The target is a fungal Arf GTPase activating protein, with this sequence: MSTRFQRTADKSLNQKHAKILKTCLDRLENKYCADCKKKDPRWASWNLGIFVCITCSGTHRSMGTHISRVKSVDLDTWTPEQVENMVLWGNTKANLYWEANLENKRPPER

The starting binder is an antibody Fv: VH: QVQLQESGPGLVAPSQSLSITCTVSGFSLTGKQVNWVRQPPGKGLEWLGMIWGDGGAYYNSALKSRLSISKDNSKSQVFLKMNSLHTDDTARYYCARVTFLVSDYWGQGTTVTVSS VL: DIVLTQSPASLSASVGETVTITCRASGNINNALAWYQQKQGKSPQLLVYYADLLEDGVPSRFSGSGSGTQYSLKINSLQPDDFGSYYCQHFYDDDQTFGGGTKLEIK

The predicted pose of the binder on its target:
Amino acid sequence: MSTRFQRTADKSLNQKHAKILKTCLDRLENKYCADCKKKDPRWASWNLGIFVCITCSGTHRSMGTHISRVKSVDLDTWTPEQVENMVLWGNTKANLYWEANLENKRPPER
Amino acid sequence: QVQLQESGPGLVAPSQSLSITCTVSGFSLTGKQVNWVRQPPGKGLEWLGMIWGDGGAYYNSALKSRLSISKDNSKSQVFLKMNSLHTDDTARYYCARVTFLVSDYWGQGTTVTVSS
Amino acid sequence: DIVLTQSPASLSASVGETVTITCRASGNINNALAWYQQKQGKSPQLLVYYADLLEDGVPSRFSGSGSGTQYSLKINSLQPDDFGSYYCQHFYDDDQTFGGGTKLEIK
Repeated sequence: MSTRFQRTADKSLNQKHAKILKTCLDRLENKYCADCKKKDPRWASWNLGIFVCITCSGTHRSMGTHISRVKSVDLDTWTPEQVENMVLWGNTKANLYWEANLENKRPPER
Repeated sequence: QVQLQESGPGLVAPSQSLSITCTVSGFSLTGKQVNWVRQPPGKGLEWLGMIWGDGGAYYNSALKSRLSISKDNSKSQVFLKMNSLHTDDTARYYCARVTFLVSDYWGQGTTVTVSS
Repeated sequence: DIVLTQSPASLSASVGETVTITCRASGNINNALAWYQQKQGKSPQLLVYYADLLEDGVPSRFSGSGSGTQYSLKINSLQPDDFGSYYCQHFYDDDQTFGGGTKLEIK
């Protein structure tokens, strides 16, 4: 149950989050899907800290939420914690970390 | 209420080491980043470094050979150490909480004077 | 290393006036820029982040704008409480440097 103030605050927060996520996507490291390198990814695995294309996001969904938790940058609502994780990671840092952890290494989709 | 408070030695001799403690309350250091910033008297702000939630730290490239930032999550404390002090290191030293890579809450600062 | 150049270094203005402070980056920082206010004898306070997002509790007469290498902070209808120093900071890469500051004084 939400009040008018809560709904207005949620809309304002969502607009701020959208700006922050757009700024992340404008960074060179995030211009290409973390998995297949397709240009201009619009999806994210927010627990892995990577931006991925729609095709690779479907593959991530099939892995289960204990491995990857995907959201659309454009269509989904993000919590501040989820947005901050994308700010702190990004495709380069996340891929280096996950590749270094051999038991958890995700195979490339292509 | 989010609060940060710096505690330092006040006066330190040149060539010695500086240690400052930032004690935080109103938030958990687990998963949060903290910036260190200094301000020489009458001058602007200078970024020193940031410690990440996992304990790793990034440093101002011009100072990094002399800087060490660490923390103790259980004590809610962040530590700044600077070696080989010069009189130019005289400044007010701040710690600040980081959200989305920006400093949203600042301590009141502690003044350190480097003088013989 | 990215260098931020603020202008003007100092500015005198009257209550009720509108002022603009600029911050120029030596390379593209893609809106990874914040503005801070520091009143004399006080700690800095966040005003604007990601170039144009206003921090909660900051009056709407403050606004940020810009892109690429050129950024501005605008203050409409100056109030007595607005006088002090203003700093931009980038967080585009590992070095999160500040601009040199702009001192805003009452005329």

The site is mostly helical. It combines hydrophobic target residues, including I20, V83, V87 and L88, with charged ones such as K16, K19 and E84. At the start, heavy-chain F100 in CDR-H3 rests against target I20, P80, V83 and E84, while its neighbour L101 meets V87. Heavy-chain Q33 and W52 lie against target L88, and heavy-chain K32 pairs with E84. The light chain, mainly through CDR-L2, covers the target helix from K16 to T23. Residues are numbered sequentially along each chain, without an antibody numbering scheme.

Every structure and every effect on binding described here is computed, not measured. Each round makes a mutation in the best design so far, called the reference, and is judged against it.

Round 1 tries heavy-chain K32N, and predicted affinity falls sharply. The lysine, in CDR-H1, forms a salt bridge with target E84. Asparagine is shorter and uncharged, and with it the antibody cannot be placed reliably on the target. The charge pair probably helps to anchor the heavy chain, and the lysine stays.

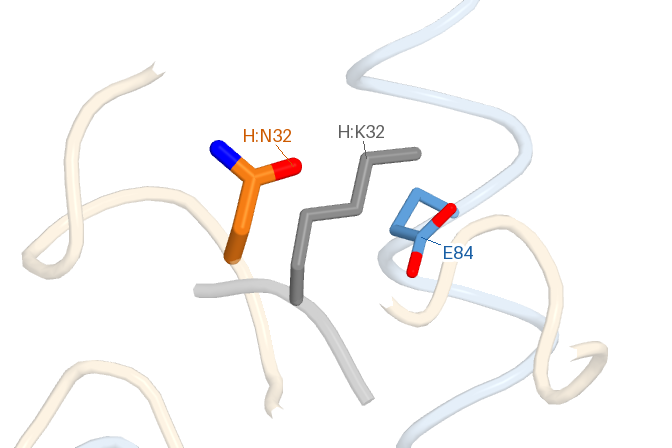
Heavy-chain K32N beside target E84, with the old side chain in gray, the new one in orange and the target in blue. Each close-up shows one of several predicted models, with close polar atoms joined by dashes; only those that persist from model to model count as bonds in the text.

In round 2, light-chain D56N leaves predicted affinity about the same. The CDR-L2 aspartate makes a salt bridge with target K16, and the similarly shaped asparagine replaces it with a hydrogen bond. A neutral polar partner seems sufficient here, a reminder that salt bridges differ in worth. With nothing gained, the reference keeps D56.

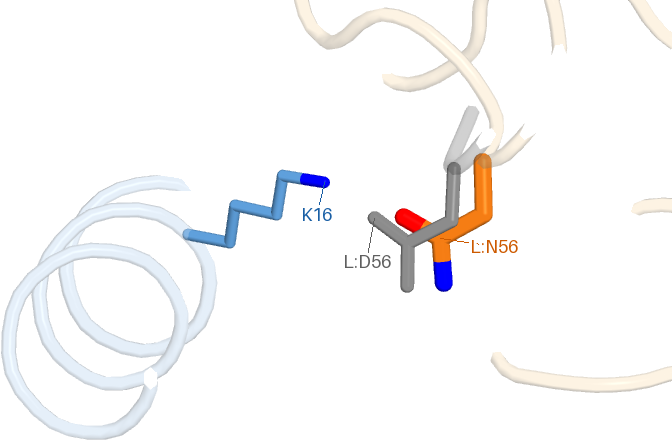
Light-chain D56N, shown with target K16.

Light-chain Y49V, in round 3, brings a steep fall in predicted affinity. This framework tyrosine only grazes target K16 and I20, yet the valine variant has no dependable binding pose. Such light contact does not explain the loss. The ring may support the adjoining CDR-L2 in a way that a small, branched side chain cannot.

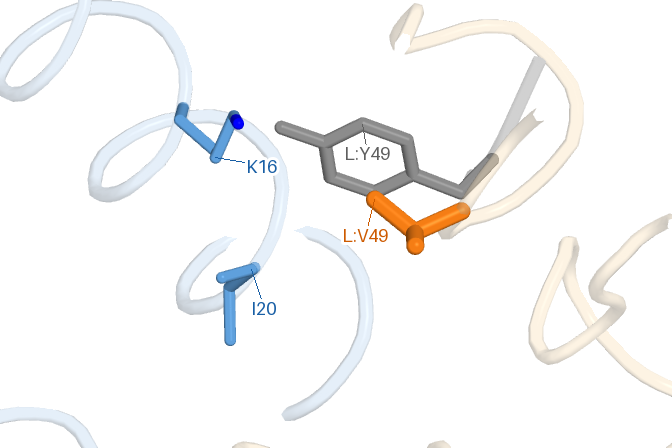
Light-chain Y49V near target K16 and I20.

Round 4 makes light-chain N30I, and predicted affinity rises. The CDR-L1 asparagine hardly reaches target T23 and D26, whereas isoleucine settles against D26 and R27. Elsewhere, light-chain Y92 gains contact with target R27, and light-chain N31 loses its contact with K19. Charged residues have carbon stretches that a hydrophobic side chain can cover, which may account for the gain. This design becomes the reference.

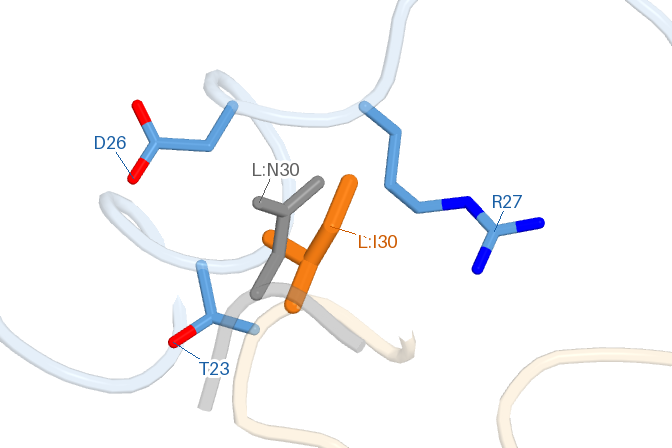
Light-chain N30I with target T23, D26 and R27.

With light-chain Y49F in round 5, predicted affinity holds level. Phenylalanine brushes target K16 and I20 as lightly as tyrosine does. Set beside the valine result, this suggests that the framework position needs its aromatic ring and can do without the hydroxyl. Y49 is retained.

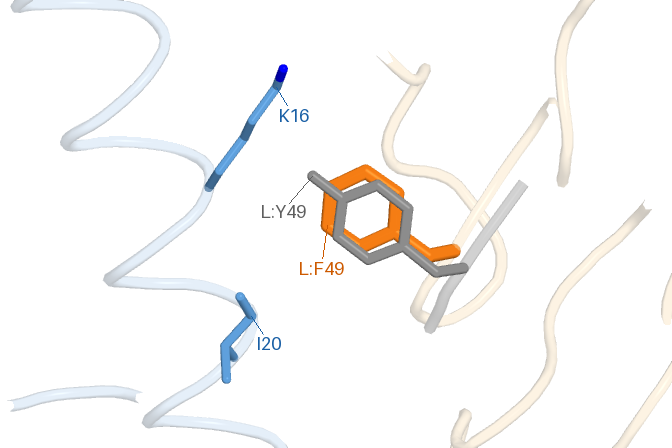
Light-chain Y49F next to target K16 and I20.

Round 6 tests heavy-chain L101I, and predicted affinity falls. Both side chains contact target V87 from CDR-H3, so the loss is not explained by a missing partner. Isoleucine branches closer to the backbone than leucine, which could alter the fit or the shape of the loop. Leucine stays.

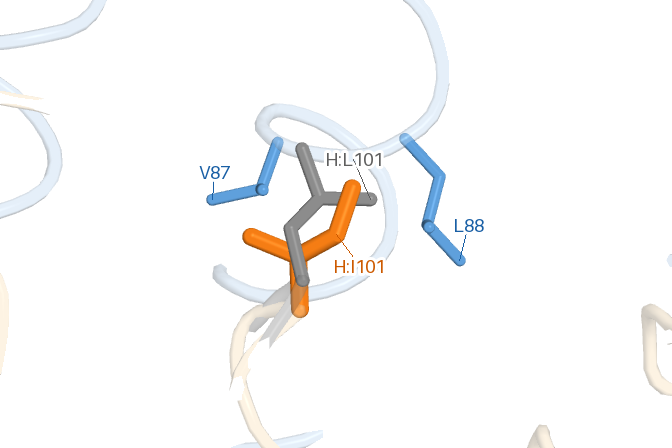
Heavy-chain L101I facing target V87 and L88.

Light-chain I30L follows in round 7, with little change in predicted affinity. Isoleucine lies against target D26 and R27, while leucine keeps only R27. Either aliphatic residue seems to serve in this part of CDR-L1, perhaps because covering the arginine is the useful part. The reference continues with I30.

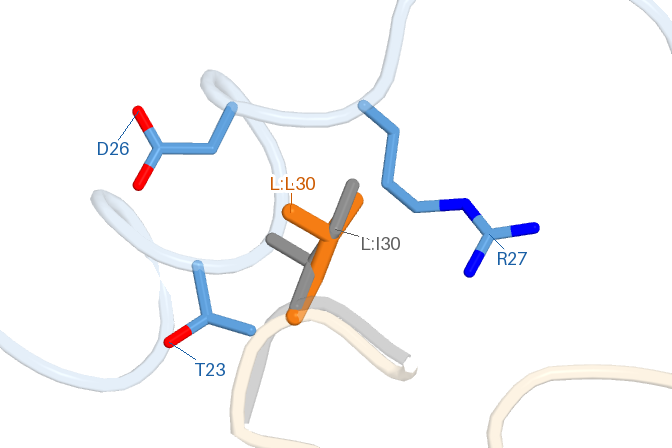
Light-chain I30L alongside target T23, D26 and R27.

In round 8, light-chain L53F makes predicted affinity fall a long way. In the reference, this CDR-L2 leucine nestles against target K16, K19 and I20, where it can meet both the isoleucine and the carbon stems of the lysines. The phenylalanine variant yields no trustworthy arrangement of the complex. Its larger, rigid ring may simply not fit against the helix.

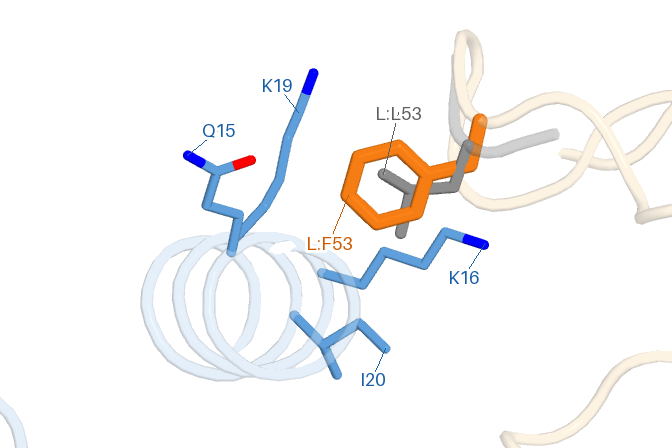
Light-chain L53F among target Q15, K16, K19 and I20.

Round 9 tries light-chain L53P, and predicted affinity again falls heavily. The pose is too uncertain to show what becomes of the contacts with target K16, K19 and I20. Proline offers less reach and constrains the backbone. Together with phenylalanine, it suggests that leucine's particular size and shape matter beyond its being nonpolar.

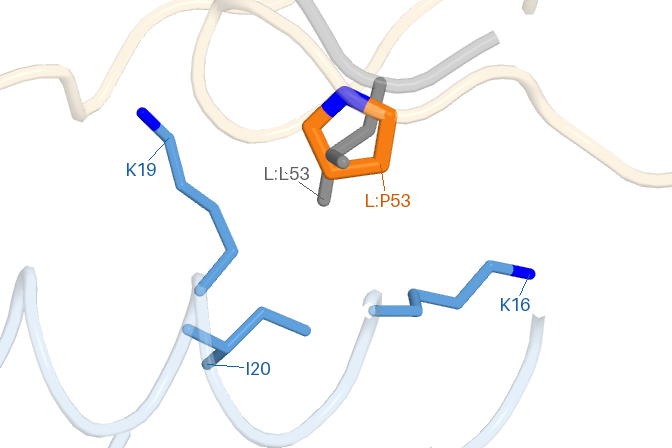
Light-chain L53P with target K16, K19 and I20.

Heavy-chain W52F is the mutation in round 10, and predicted affinity rises. The CDR-H2 tryptophan leans on target L88. Phenylalanine preserves that contact and also meets R110, at the end of the target chain. The smaller ring may leave room for the arginine to lie alongside while still covering the leucine. F52 joins light-chain I30 in the reference.

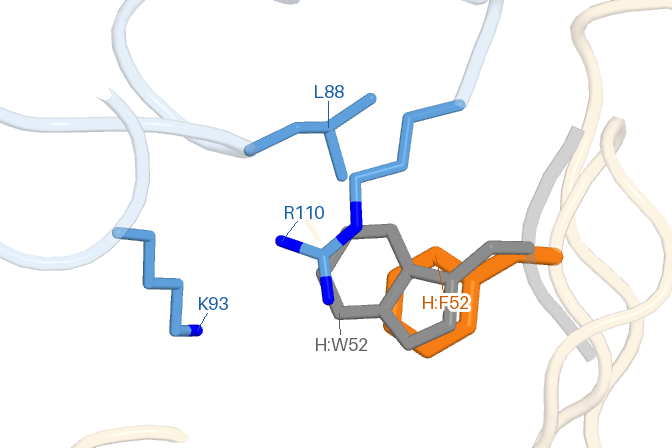
Heavy-chain W52F with target L88, K93 and R110.

Round 11 repeats heavy-chain L101I on this new reference, and predicted affinity falls steeply. Leucine now touches both target V87 and L88, whereas isoleucine reaches only V87. Losing L88 could be why the penalty is larger than before. In both backgrounds the predictions prefer leucine, although the two residues are isomers.

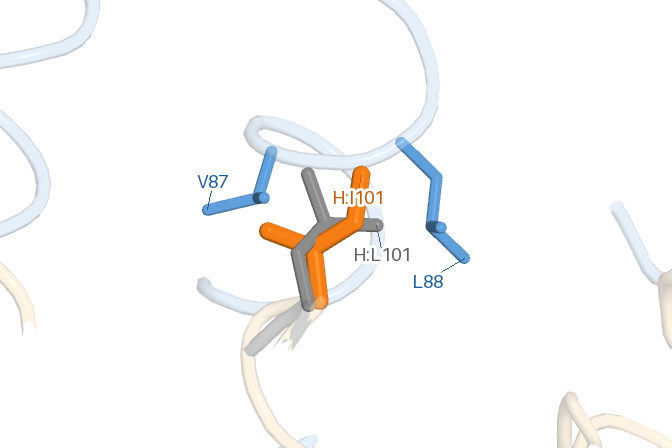
Heavy-chain L101I, shown with target V87 and L88.

In round 12, light-chain A32Y gives a rise in predicted affinity. The CDR-L1 alanine has no consistent contact with the target, while tyrosine extends to T23 and R27. Its ring probably fills unused space, and aromatic faces are good partners for arginine. Target R27 is now met by light-chain I30, Y32 and Y92, and the mutation is carried forward.

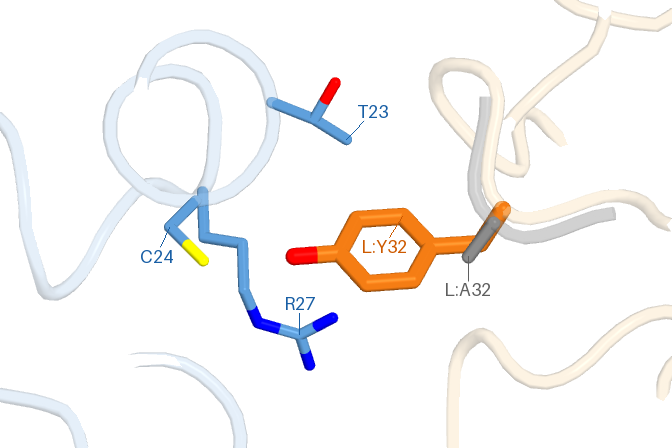
Light-chain A32Y near target T23, C24 and R27.

Round 13 introduces heavy-chain F52E, and predicted affinity falls sharply. Glutamate gives up the ring's packing against target L88 and R110 and forms a salt bridge with K93 instead. An exposed charge pair competes with water, and here it apparently cannot repay the loss of the cover that both tryptophan and phenylalanine give L88. F52 remains.

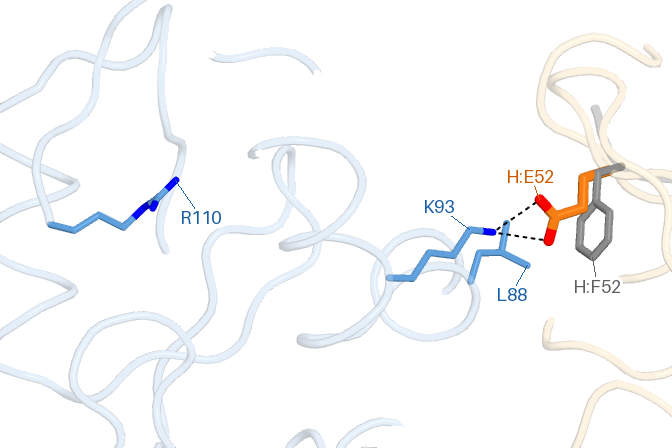
Heavy-chain F52E beside target L88, K93 and R110.

Light-chain Y50W, in round 14, leaves predicted affinity essentially unchanged. The CDR-L2 tyrosine sits against target I20 and T23. Tryptophan keeps both, reaches C24 and V87, and adds a backbone hydrogen bond with K19. The wider footprint brings no clear benefit, possibly because accommodating the larger ring has its own cost. The reference keeps tyrosine.

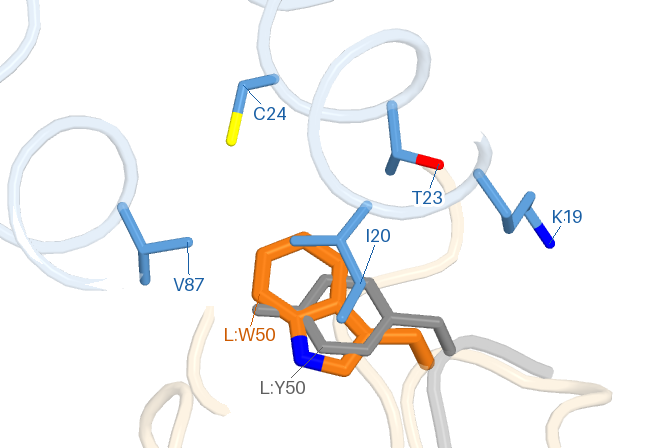
Light-chain Y50W with target K19, I20, T23, C24 and V87.

Round 15 makes heavy-chain Y58V, and predicted affinity stays about where it was. In the reference, this CDR-H2 tyrosine hydrogen-bonds to target R110, whereas valine makes no lasting contact. The bond seems to contribute little, as is common where water can take over as a partner. The mutation is not adopted.

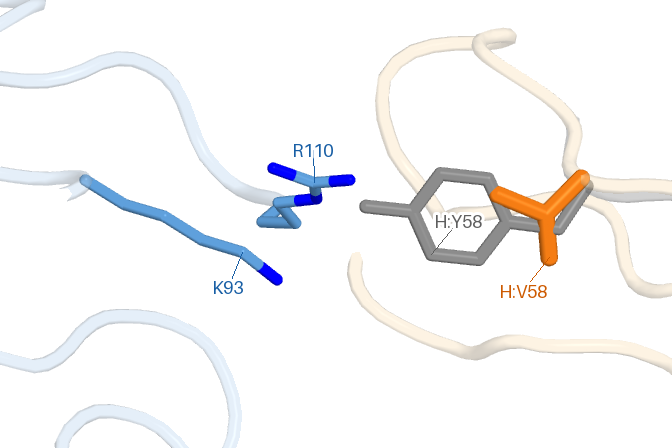
Heavy-chain Y58V near target K93 and R110.

With light-chain Y50T in round 16, predicted affinity falls far below that of the reference. Threonine removes the ring that covers target I20 and T23, and the position of the antibody becomes uncertain. Since tryptophan is tolerated, the likely requirement is a large aromatic surface against this helix.

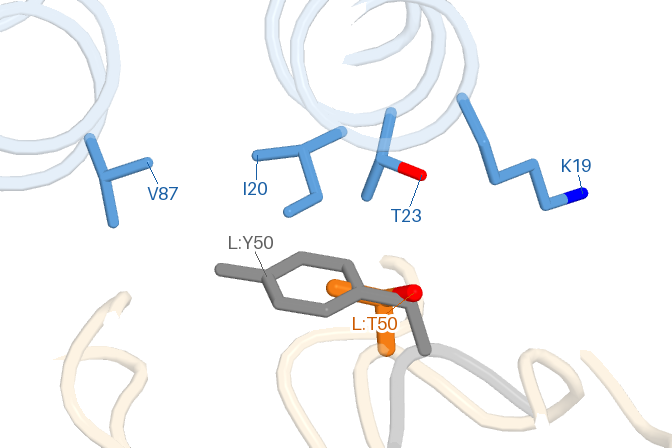
Light-chain Y50T with target K19, I20, T23 and V87.

Round 17 tests light-chain D52G, and the fall in predicted affinity is large. The CDR-L2 aspartate forms a salt bridge with target K19, and the glycine variant has no well-defined pose. Glycine both removes the charge and loosens the backbone, so this round cannot separate the two effects. D52 is kept.

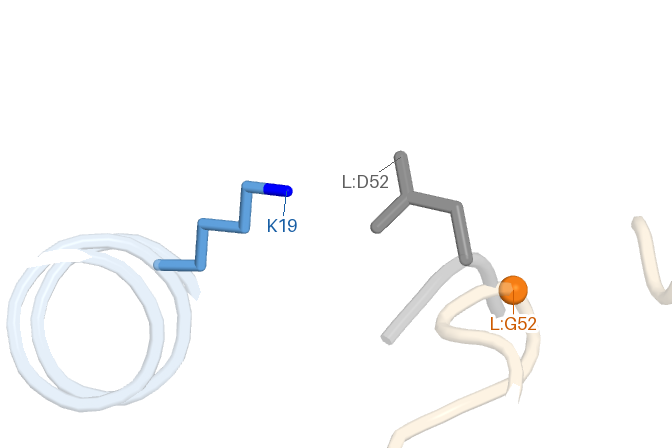
Light-chain D52G beside target K19.

In round 18, heavy-chain Q33F causes predicted affinity to fall steeply. The CDR-H1 glutamine rests on target L88 and hydrogen-bonds to the backbone of R110. Phenylalanine still touches L88 but cannot make that bond, and heavy-chain F52 loses its own contact with L88. The new ring may be crowding a useful neighbour as well as removing a polar link. The reference stands.

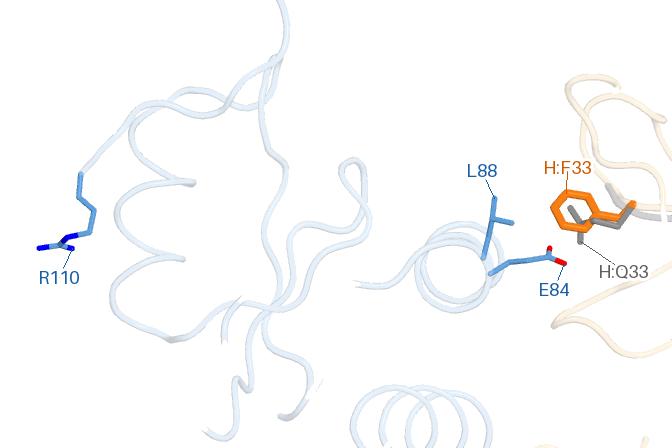
Heavy-chain Q33F with target E84, L88 and R110.

The best design overall is the reference set in round 12, which carries heavy-chain W52F and light-chain N30I+A32Y. Its predicted affinity is far above that of the starting antibody, and its interface is modelled with confidence.

Its sequence is: VH: QVQLQESGPGLVAPSQSLSITCTVSGFSLTGKQVNWVRQPPGKGLEWLGMIFGDGGAYYNSALKSRLSISKDNSKSQVFLKMNSLHTDDTARYYCARVTFLVSDYWGQGTTVTVSS VL: DIVLTQSPASLSASVGETVTITCRASGNIINYLAWYQQKQGKSPQLLVYYADLLEDGVPSRFSGSGSGTQYSLKINSLQPDDFGSYYCQHFYDDDQTFGGGTKLEIK

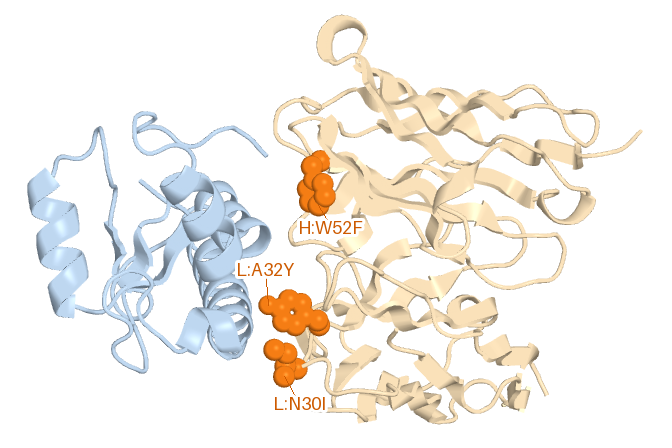
The whole final complex, with the target in pale blue, the binder in pale orange and the side chains that differ from the start as orange spheres.

Against this target, the predictions favor closely fitted nonpolar side chains over the helices. Heavy-chain F100 spans target I20, P80, V83 and E84, though no round tests it. Leucine is preferred at heavy-chain 101, against V87, and at light-chain 53, against K16, K19 and I20. Light-chain 50 calls for a large aromatic over I20 and T23, and light-chain 49 for a ring despite its slight contact. Among the polar residues, the ones to preserve are heavy-chain K32 opposite E84, light-chain D52 opposite K19, and heavy-chain Q33 by the R110 backbone. Light-chain 56 and heavy-chain 58 appear more forgiving.

The predicted gains come with new packing around the target's arginines: isoleucine or leucine at light-chain 30 and tyrosine at light-chain 32 for R27, and phenylalanine at heavy-chain 52 for R110 together with L88. The predictions argue against replacing the light-chain rings at 49 and 50 with small residues, reshaping the fitted leucines, removing the partners of target E84 and K19, putting a bulky ring at heavy-chain 33, or trading the aromatic cover on target L88 for a salt bridge.